# Substitutions in a nanobody against a Kribbella peptidase C39-like protein

The target, a peptidase C39-like domain-containing protein from Kribbella: MSAVMFPVGHYNGVLPSAIGAPNHVVRVGMAHHRLTAAEFTAWMLAHGLGDAAGEPWTSRQIVRQGNELGLDDIAEDLTELAGRGLVVPIDAADPDIADLAGSYQLHGLMIGLGDTAERPGHHRIGLPETGTVAVLDPDSYELWRWARTTPSLWASCTLRAALTSTTDRVDDPITAVGGVLRDVRNLVAQGCGYLDVVR

The starting nanobody, which is the binder: QVQLVESGGGLVQAGGSLRLSCAASGSTFSIYAMGWYRQAPGKQREVVATSILGDLIKYADSVKGRFTISRDNDKNTVDLQMNNLKPEDTADYYCRAGVYMTVFINRSYWGQGTQVTVSS

The two are predicted to dock like this:
Amino acid sequence: MSAVMFPVGHYNGVLPSAIGAPNHVVRVGMAHHRLTAAEFTAWMLAHGLGDAAGEPWTSRQIVRQGNELGLDDIAEDLTELAGRGLVVPIDAADPDIADLAGSYQLHGLMIGLGDTAERPGHHRIGLPETGTVAVLDPDSYELWRWARTTPSLWASCTLRAALTSTTDRVDDPITAVGGVLRDVRNLVAQGCGYLDVVR
Amino acid sequence: QVQLVESGGGLVQAGGSLRLSCAASGSTFSIYAMGWYRQAPGKQREVVATSILGDLIKYADSVKGRFTISRDNDKNTVDLQMNNLKPEDTADYYCRAGVYMTVFINRSYWGQGTQVTVSS
Repeated sequence: MSAVMFPVGHYNGVLPSAIGAPNHVVRVGMAHHRLTAAEFTAWMLAHGLGDAAGEPWTSRQIVRQGNELGLDDIAEDLTELAGRGLVVPIDAADPDIADLAGSYQLHGLMIGLGDTAERPGHHRIGLPETGTVAVLDPDSYELWRWARTTPSLWASCTLRAALTSTTDRVDDPITAVGGVLRDVRNLVAQGCGYLDVVR
Repeated sequence: QVQLVESGGGLVQAGGSLRLSCAASGSTFSIYAMGWYRQAPGKQREVVATSILGDLIKYADSVKGRFTISRDNDKNTVDLQMNNLKPEDTADYYCRAGVYMTVFINRSYWGQGTQVTVSS
């Protein structure tokens, strides 16, 4: 089973430096991480391709994308970033998946711009000044919409399991893990959200 | 949408020099990377040189010391100075831009290409 890579943190832009090249800053929880251009590029590539066909985004795929840019050290950069908590490999089949999903929260970005007539049940996300950035399917939209009130990805799984139950039996949140992780993967790749550590 | 326009290609004798230029135009996207790629007939497209975030520069081994990439972020242009050209450098040369829209949307755009022919 291959783990899917997720970037962690919110990009806070470039910090000016009195000496040398400015650093890119990513905030994880209360910590601010300064990244070199190479490290930041690896972190950016961990977000995925915005129009990816739902393929898993593993370290191997990230390395391949870095090689297209002429970068030889992406695997080492990913290992360093993981050690700093800036990327996390998550396998839905991990026996500790409830703890892993409980350690991270989805934070929504952008705003809702309304339904699209061409794909019923789908919702446009973006900004008024830039327009639509993504069109989310119903499941991704609900995940994005409720991100603020679900304090962890495990809580997101619990909510999805509760909302999609069609019988009188109670669905275990574990049944929603694969779908939630896939949808988070896609939200991150489209710029509609980011993961942060749970406080 | 980003449009890329290459210029500067042509015919040159071995040992000569050419300077390729690429200008990006379009909406208000942030360009984080620009680079040059080439494709000889019957070959796969390969990376020649890239400039990432303005200060991370990479070259293919076959062009190190002969080619220099330079980038002007204010004008969204990237140039490739090609010196000591060899017949093996004959190819179509393509500009590529890596672009962020708002918030981490990573898109790539390609130019139409400019041909470089190096005669012996």

The site centres on a helical stretch of the target, from Ala37 to His47, and a neighbouring patch formed by Glu68, Leu69 and Leu71. The binder's CDR2 lies across both, its Tyr32 and Tyr100 rest on target Met44, and its Arg96 makes a salt bridge with target Glu68. The tip of CDR3 reaches towards target Tyr11, Trp43 and Met110.

Every structure and binding effect here is computed, and none is measured. Residues are numbered sequentially along each chain, without an antibody scheme. Each mutant is compared with the working design, the best one so far.

## Gly98 to Tyr

This CDR3 substitution is predicted to help binding. Glycine makes no steady contact, whereas tyrosine lies against target Leu45, Leu49 and Leu69 and hydrogen bonds to Gln65. The ring probably covers hydrophobic surface that was going unused. Tyr98 joins the working design.

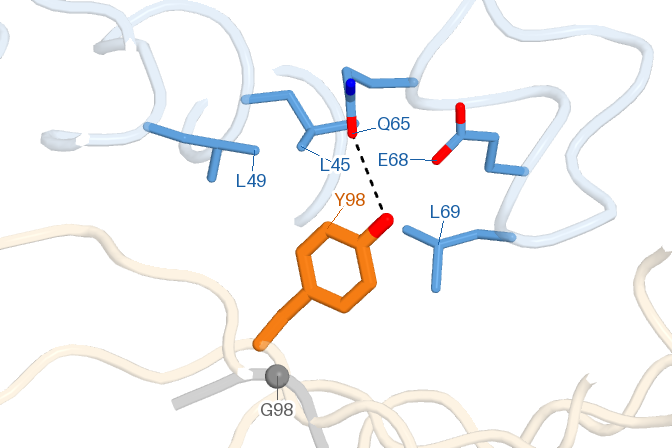
Gly98 to Tyr beside target Leu45, Leu49, Gln65 and Leu69, with the old residue gray, the new one orange and the target's residues blue. Dashes in these pictures mark polar contacts in a single prediction; a bond that most other predictions lack is treated as absent in the text.

## Arg107 to Tyr

My guess from the prediction is that this leaves binding essentially unchanged. Arginine, in CDR3, only grazes target Leu49, Gly50, Asp51 and Val133, and tyrosine settles on Gly50. Neither seems to contribute much, and Arg107 stays.

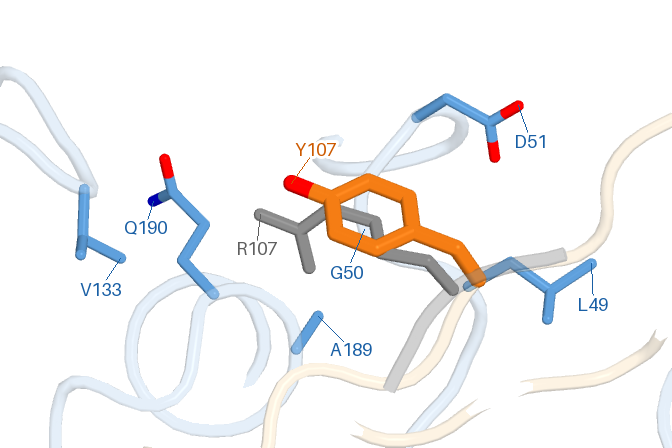
Arg107 to Tyr near target Leu49, Gly50, Asp51 and Val133.

## Tyr98 to Lys

With lysine at binder position 98, predicted affinity falls. It still reaches target Leu69 but gives up Leu45, Leu49 and the hydrogen bond to Gln65. A slender, charged chain is probably a poor cover for clustered leucines, so Tyr98 stays.

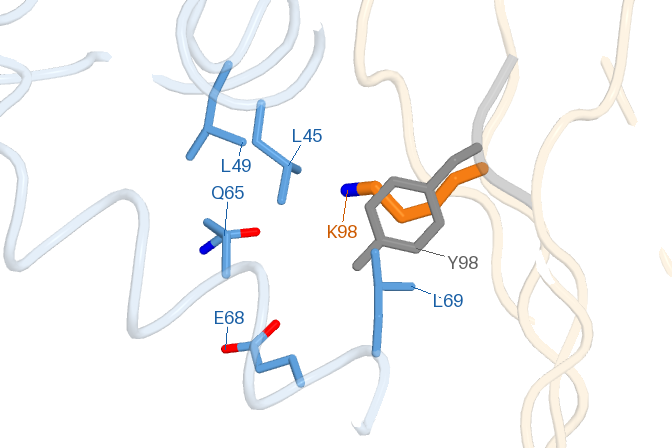
Tyr98 to Lys among target Leu45, Leu49, Gln65 and Leu69.

## Asn106 to Met

Set against the working design, this CDR3 mutant is predicted to bind far better. Asparagine hydrogen bonds to the backbone of target Met44 and Gly48, and its main chain pairs with Gly50. Methionine trades those bonds for packing against Met44, Leu45 and Leu49, while binder Tyr32 gains contact with target Phe40 and a hydrogen bond to Thr41. I infer that burying this nonpolar patch is worth more than the lost bonds. Met106 is carried forward.

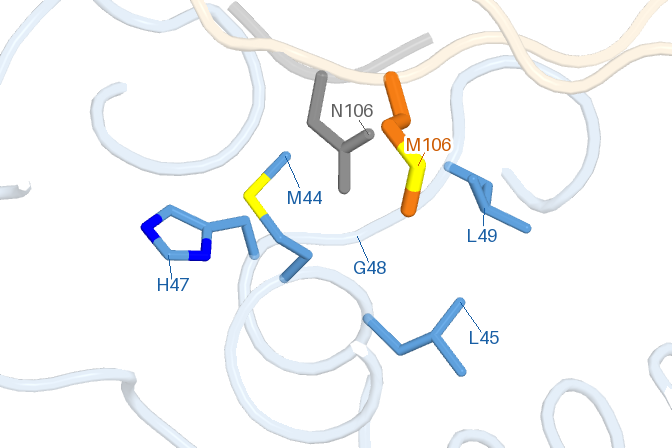
Asn106 to Met beside target Met44, Leu45, Gly48 and Leu49.

## Ala33 to Phe

This CDR1 change is predicted to hurt binding badly. Alanine hardly reaches target Leu69 and phenylalanine makes real contact with it, but binder Met106 loses target Leu45. The ring may crowd an already well-fitted region. Ala33 is retained.

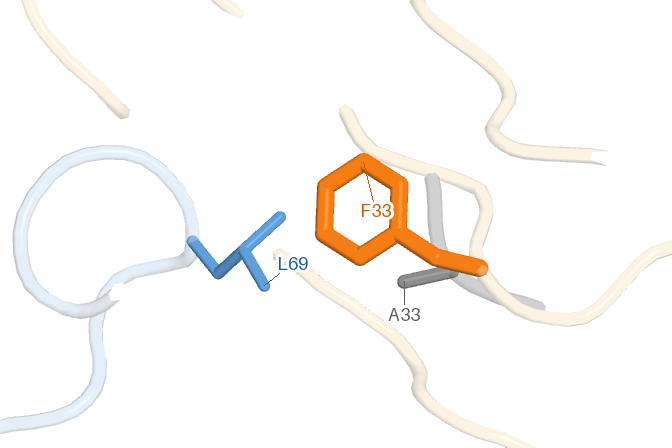
Ala33 to Phe next to target Leu69.

## Tyr32 to Phe

I would expect, from the model, about the same binding with this CDR1 substitution. Removing the hydroxyl costs the hydrogen bonds to target Thr41, but the ring still sits on Phe40, Thr41 and Met44. That suggests the packing matters more than the hydroxyl. The working design keeps Tyr32.

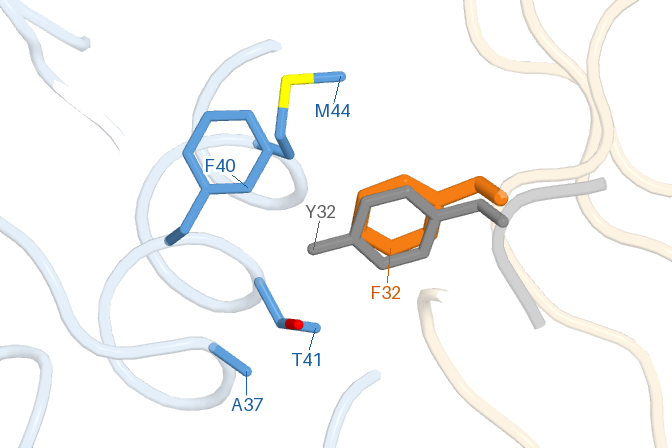
Tyr32 to Phe against target Phe40, Thr41 and Met44.

## Ile52 to Met

Put methionine at this CDR2 position and computed affinity drops sharply. Both residues contact target Leu69 and Leu71, so the direct partners do not explain it. Nearby, though, binder Leu53 loses target His24 and Ala37, and binder Tyr32 loses target Met44. The branched isoleucine may help seat its neighbours, and it stays.

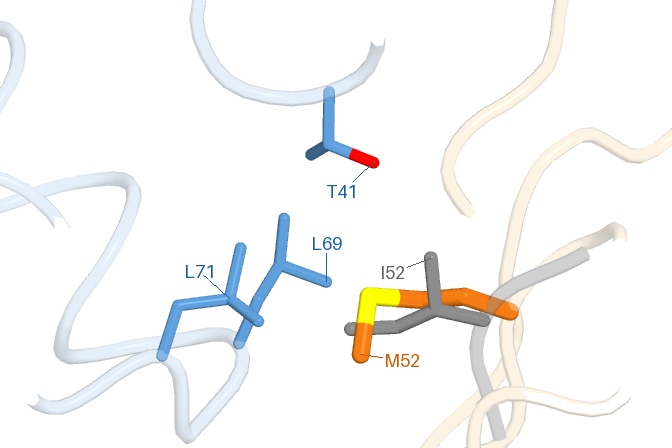
Ile52 to Met near target Thr41, Leu69 and Leu71.

## Leu56 to Val

This CDR2 mutant is judged a far weaker binder in the prediction. Leucine rests on target Ala37 and Ala38, whereas the shorter valine just brushes Ala37. Binder Leu53 also loses target His24 and Ala37. Alanines project very little, so the binder probably has to supply the reach. Leu56 is kept.

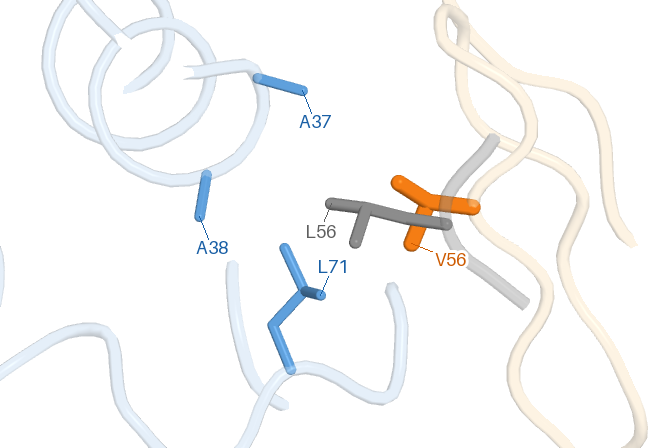
Leu56 to Val opposite target Ala37 and Ala38.

## Tyr98 to Glu

The change is predicted to damage binding severely. Tyrosine here covers target Leu49 and Leu69, and glutamate keeps only Leu69. Binder Ile52 and Met106 also lose target Leu69 and Leu45, respectively. A carboxylate is costly to bury among leucines, and target Glu68 may repel it. Tyr98 remains.

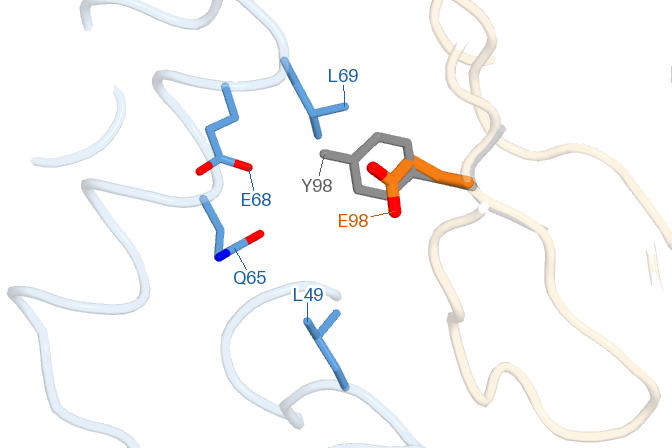
Tyr98 to Glu near target Leu49, Glu68 and Leu69.

## Ala33 to Val

My reading of the prediction is that valine weakens binding. It makes the contact with target Leu69 that alanine barely manages, but binder Ile52 loses that same leucine, and binder Tyr32 and Leu53 lose target Met44 and His24. As with phenylalanine, extra bulk seems to disturb more useful packing. Ala33 stays.

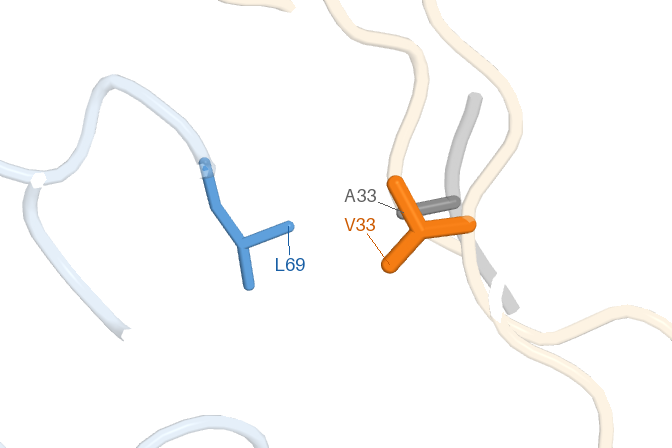
Ala33 to Val next to target Leu69.

## Thr102 to Asn

With asparagine at this CDR3 position, predicted affinity holds. Threonine skims target Thr130, and asparagine skims Leu127 and Thr130. One peripheral polar residue appears as good as the other, and Thr102 is kept.

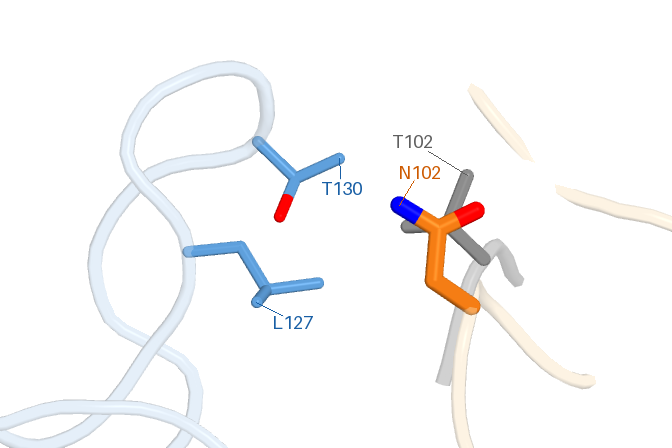
Thr102 to Asn near target Leu127 and Thr130.

## Val103 to Gln

Compared with the working design, this CDR3 mutant is computed to bind better. Valine rests on target Met110. Glutamine instead lies against Tyr11 and Trp43 and hydrogen bonds to His47 and to the backbone of Gly9 and Tyr11. Its amide can both donate and accept, which plausibly suits these polar groups.

The pose also shifts: binder Met101 takes over target Met110, binder Phe29 reaches target Thr130, and binder Leu53 exchanges target His24 and Ala37 for Phe40. Some of the gain may come from that rearrangement. Gln103 enters the working design.

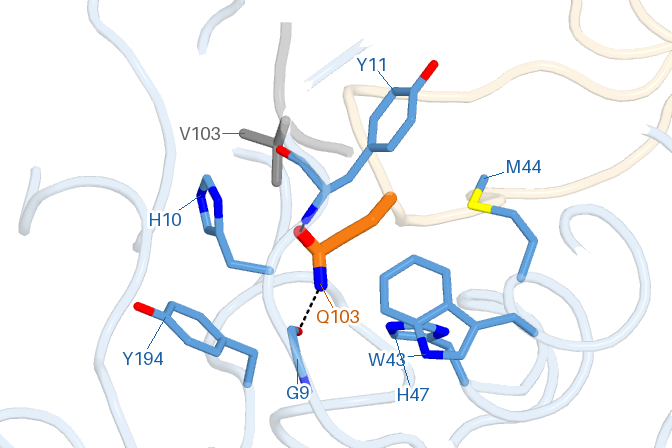
Val103 to Gln, with the old binder laid onto the new pose, among target Gly9, Tyr11, Trp43 and His47.

## Thr102 to Ser

This change is predicted to be neutral for binding. In the shifted pose, threonine and serine alike make only glancing contact with target Tyr11 and Met44, so the methyl group seems dispensable. Thr102 remains.

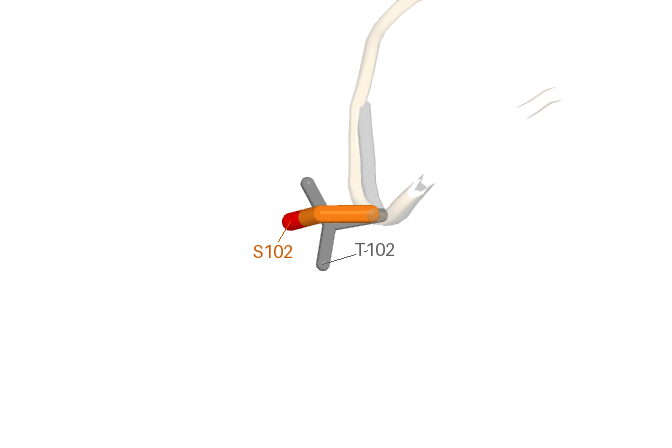
Thr102 to Ser, with no target residue close enough to be drawn.

## Tyr98 to Glu in the Gln103 background

Going by the model, I expect glutamate to weaken binding here. Both side chains now contact only target Leu69, but the pose moves, binder Tyr32 loses target Phe40 and its hydrogen bond to Thr41, and binder Phe29 leaves target Thr130. Charge again seems unwelcome at this position, and Tyr98 stays.

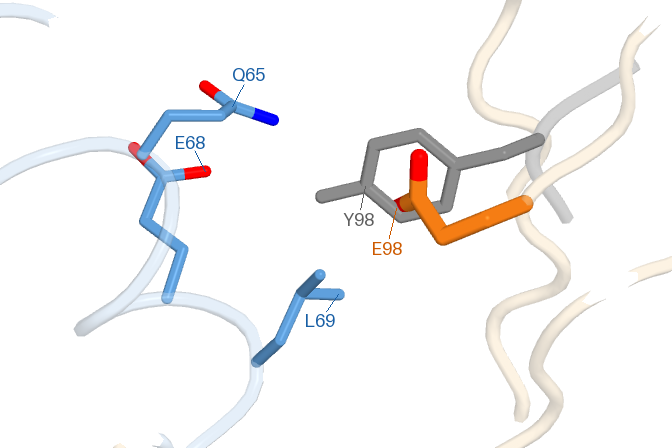
Tyr98 to Glu near target Gln65, Glu68 and Leu69.

## Ile52 to Glu

When glutamate goes into binder position 52, predicted affinity falls steeply. Packing on target Leu69 and Leu71 gives way to marginal contact with Thr41 and Leu71. The pose shifts, and binder Tyr32 and Leu53 lose target Met44 and Phe40. A charged group is a poor match for two leucines, probably adding to the cost of losing isoleucine's shape. Ile52 is retained.

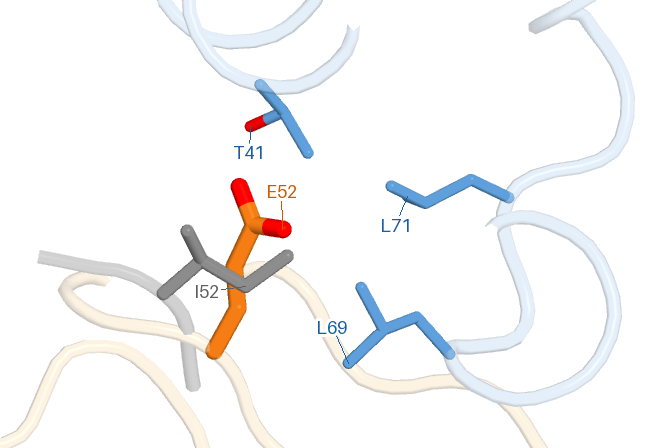
Ile52 to Glu near target Thr41, Leu69 and Leu71.

## Ile52 to Leu

This mutant's modelled binding is far worse than the working design's. Leucine contacts target Thr41 in place of Leu69 and Leu71, the pose shifts, and binder Phe29, Leu53 and Met101 each lose a target partner. The two residues are isomers, so hydrophobicity alone is apparently not enough. Together with methionine and glutamate, this points to a need for isoleucine's particular branching. Ile52 stays.

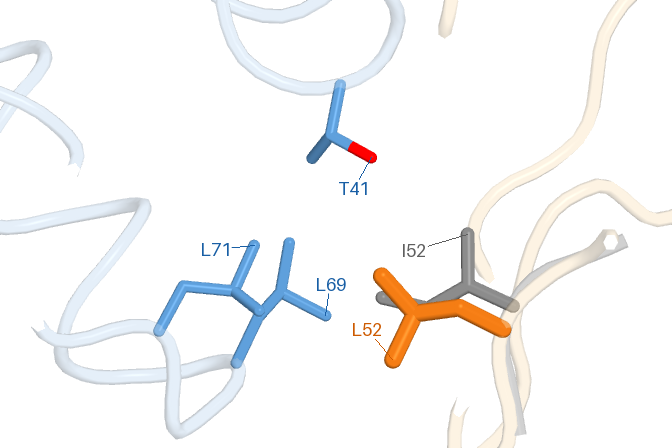
Ile52 to Leu near target Thr41, Leu69 and Leu71.

## Gln103 to Pro

The change is predicted to hurt binding. Proline cannot make glutamine's hydrogen bonds to target Gly9, Tyr11 and His47, and in a shifted pose it lies on Met110, Val133 and Gly191. Like valine, it offers only nonpolar contact, which appears to be worth less here. Gln103 is kept.

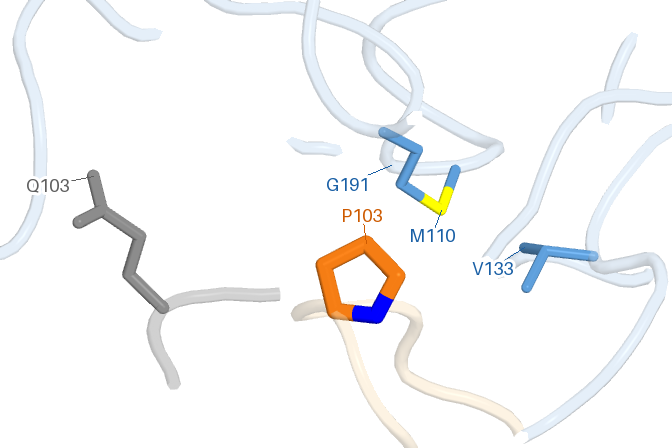
Gln103 to Pro, with the old binder laid onto the new pose, near target Met110, Val133 and Gly191.

## The resulting design

The best design overall carries Gly98 to Tyr, Asn106 to Met and Val103 to Gln, all in CDR3. It is predicted to bind far better than the starting nanobody, and its interface is modelled with confidence.

Its sequence: QVQLVESGGGLVQAGGSLRLSCAASGSTFSIYAMGWYRQAPGKQREVVATSILGDLIKYADSVKGRFTISRDNDKNTVDLQMNNLKPEDTADYYCRAYVYMTQFIMRSYWGQGTQVTVSS

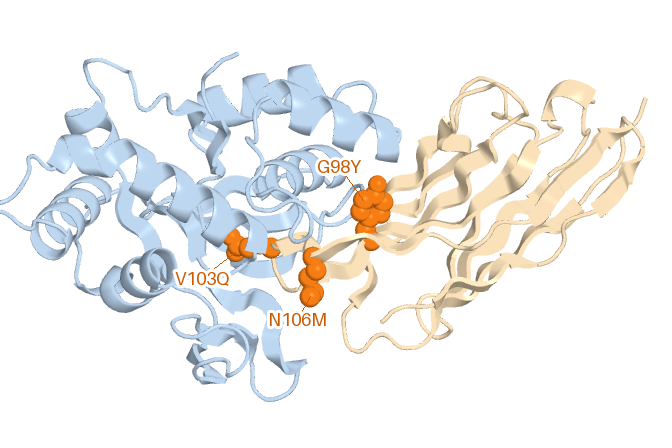
The whole final complex, with the target pale blue, the binder pale orange and the side chains that differ from the start as orange spheres.

## What this target wants from a binder

The predictions favor well-fitted hydrophobic cover for target Met44, Leu45, Leu49, Leu69 and Leu71. That means tyrosine at binder position 98, isoleucine specifically at 52, and methionine over asparagine at 106. In the final pose, however, Met106 pairs through its backbone with target Gly50 and Asp51 while binder Ile105 covers target Met44 and Leu49, so the reason for methionine's advantage is less certain.

Along the target helix, they favor leucine's reach at binder position 56 and accept either tyrosine or phenylalanine at 32. Beside target Gly9, Tyr11 and His47, they favor a hydrogen-bonding glutamine at binder position 103. Binder Arg96, Tyr37 and Thr50 also make polar contacts with target Glu68 and Leu69 in both the starting and final models, though their importance is untested.

Binder positions 102 and 107 tolerate the substitutions tried. The predictions argue against charge at 98 or 52, even conservative replacements at 52, added bulk at 33, a shorter side chain at 56, and valine or proline at 103.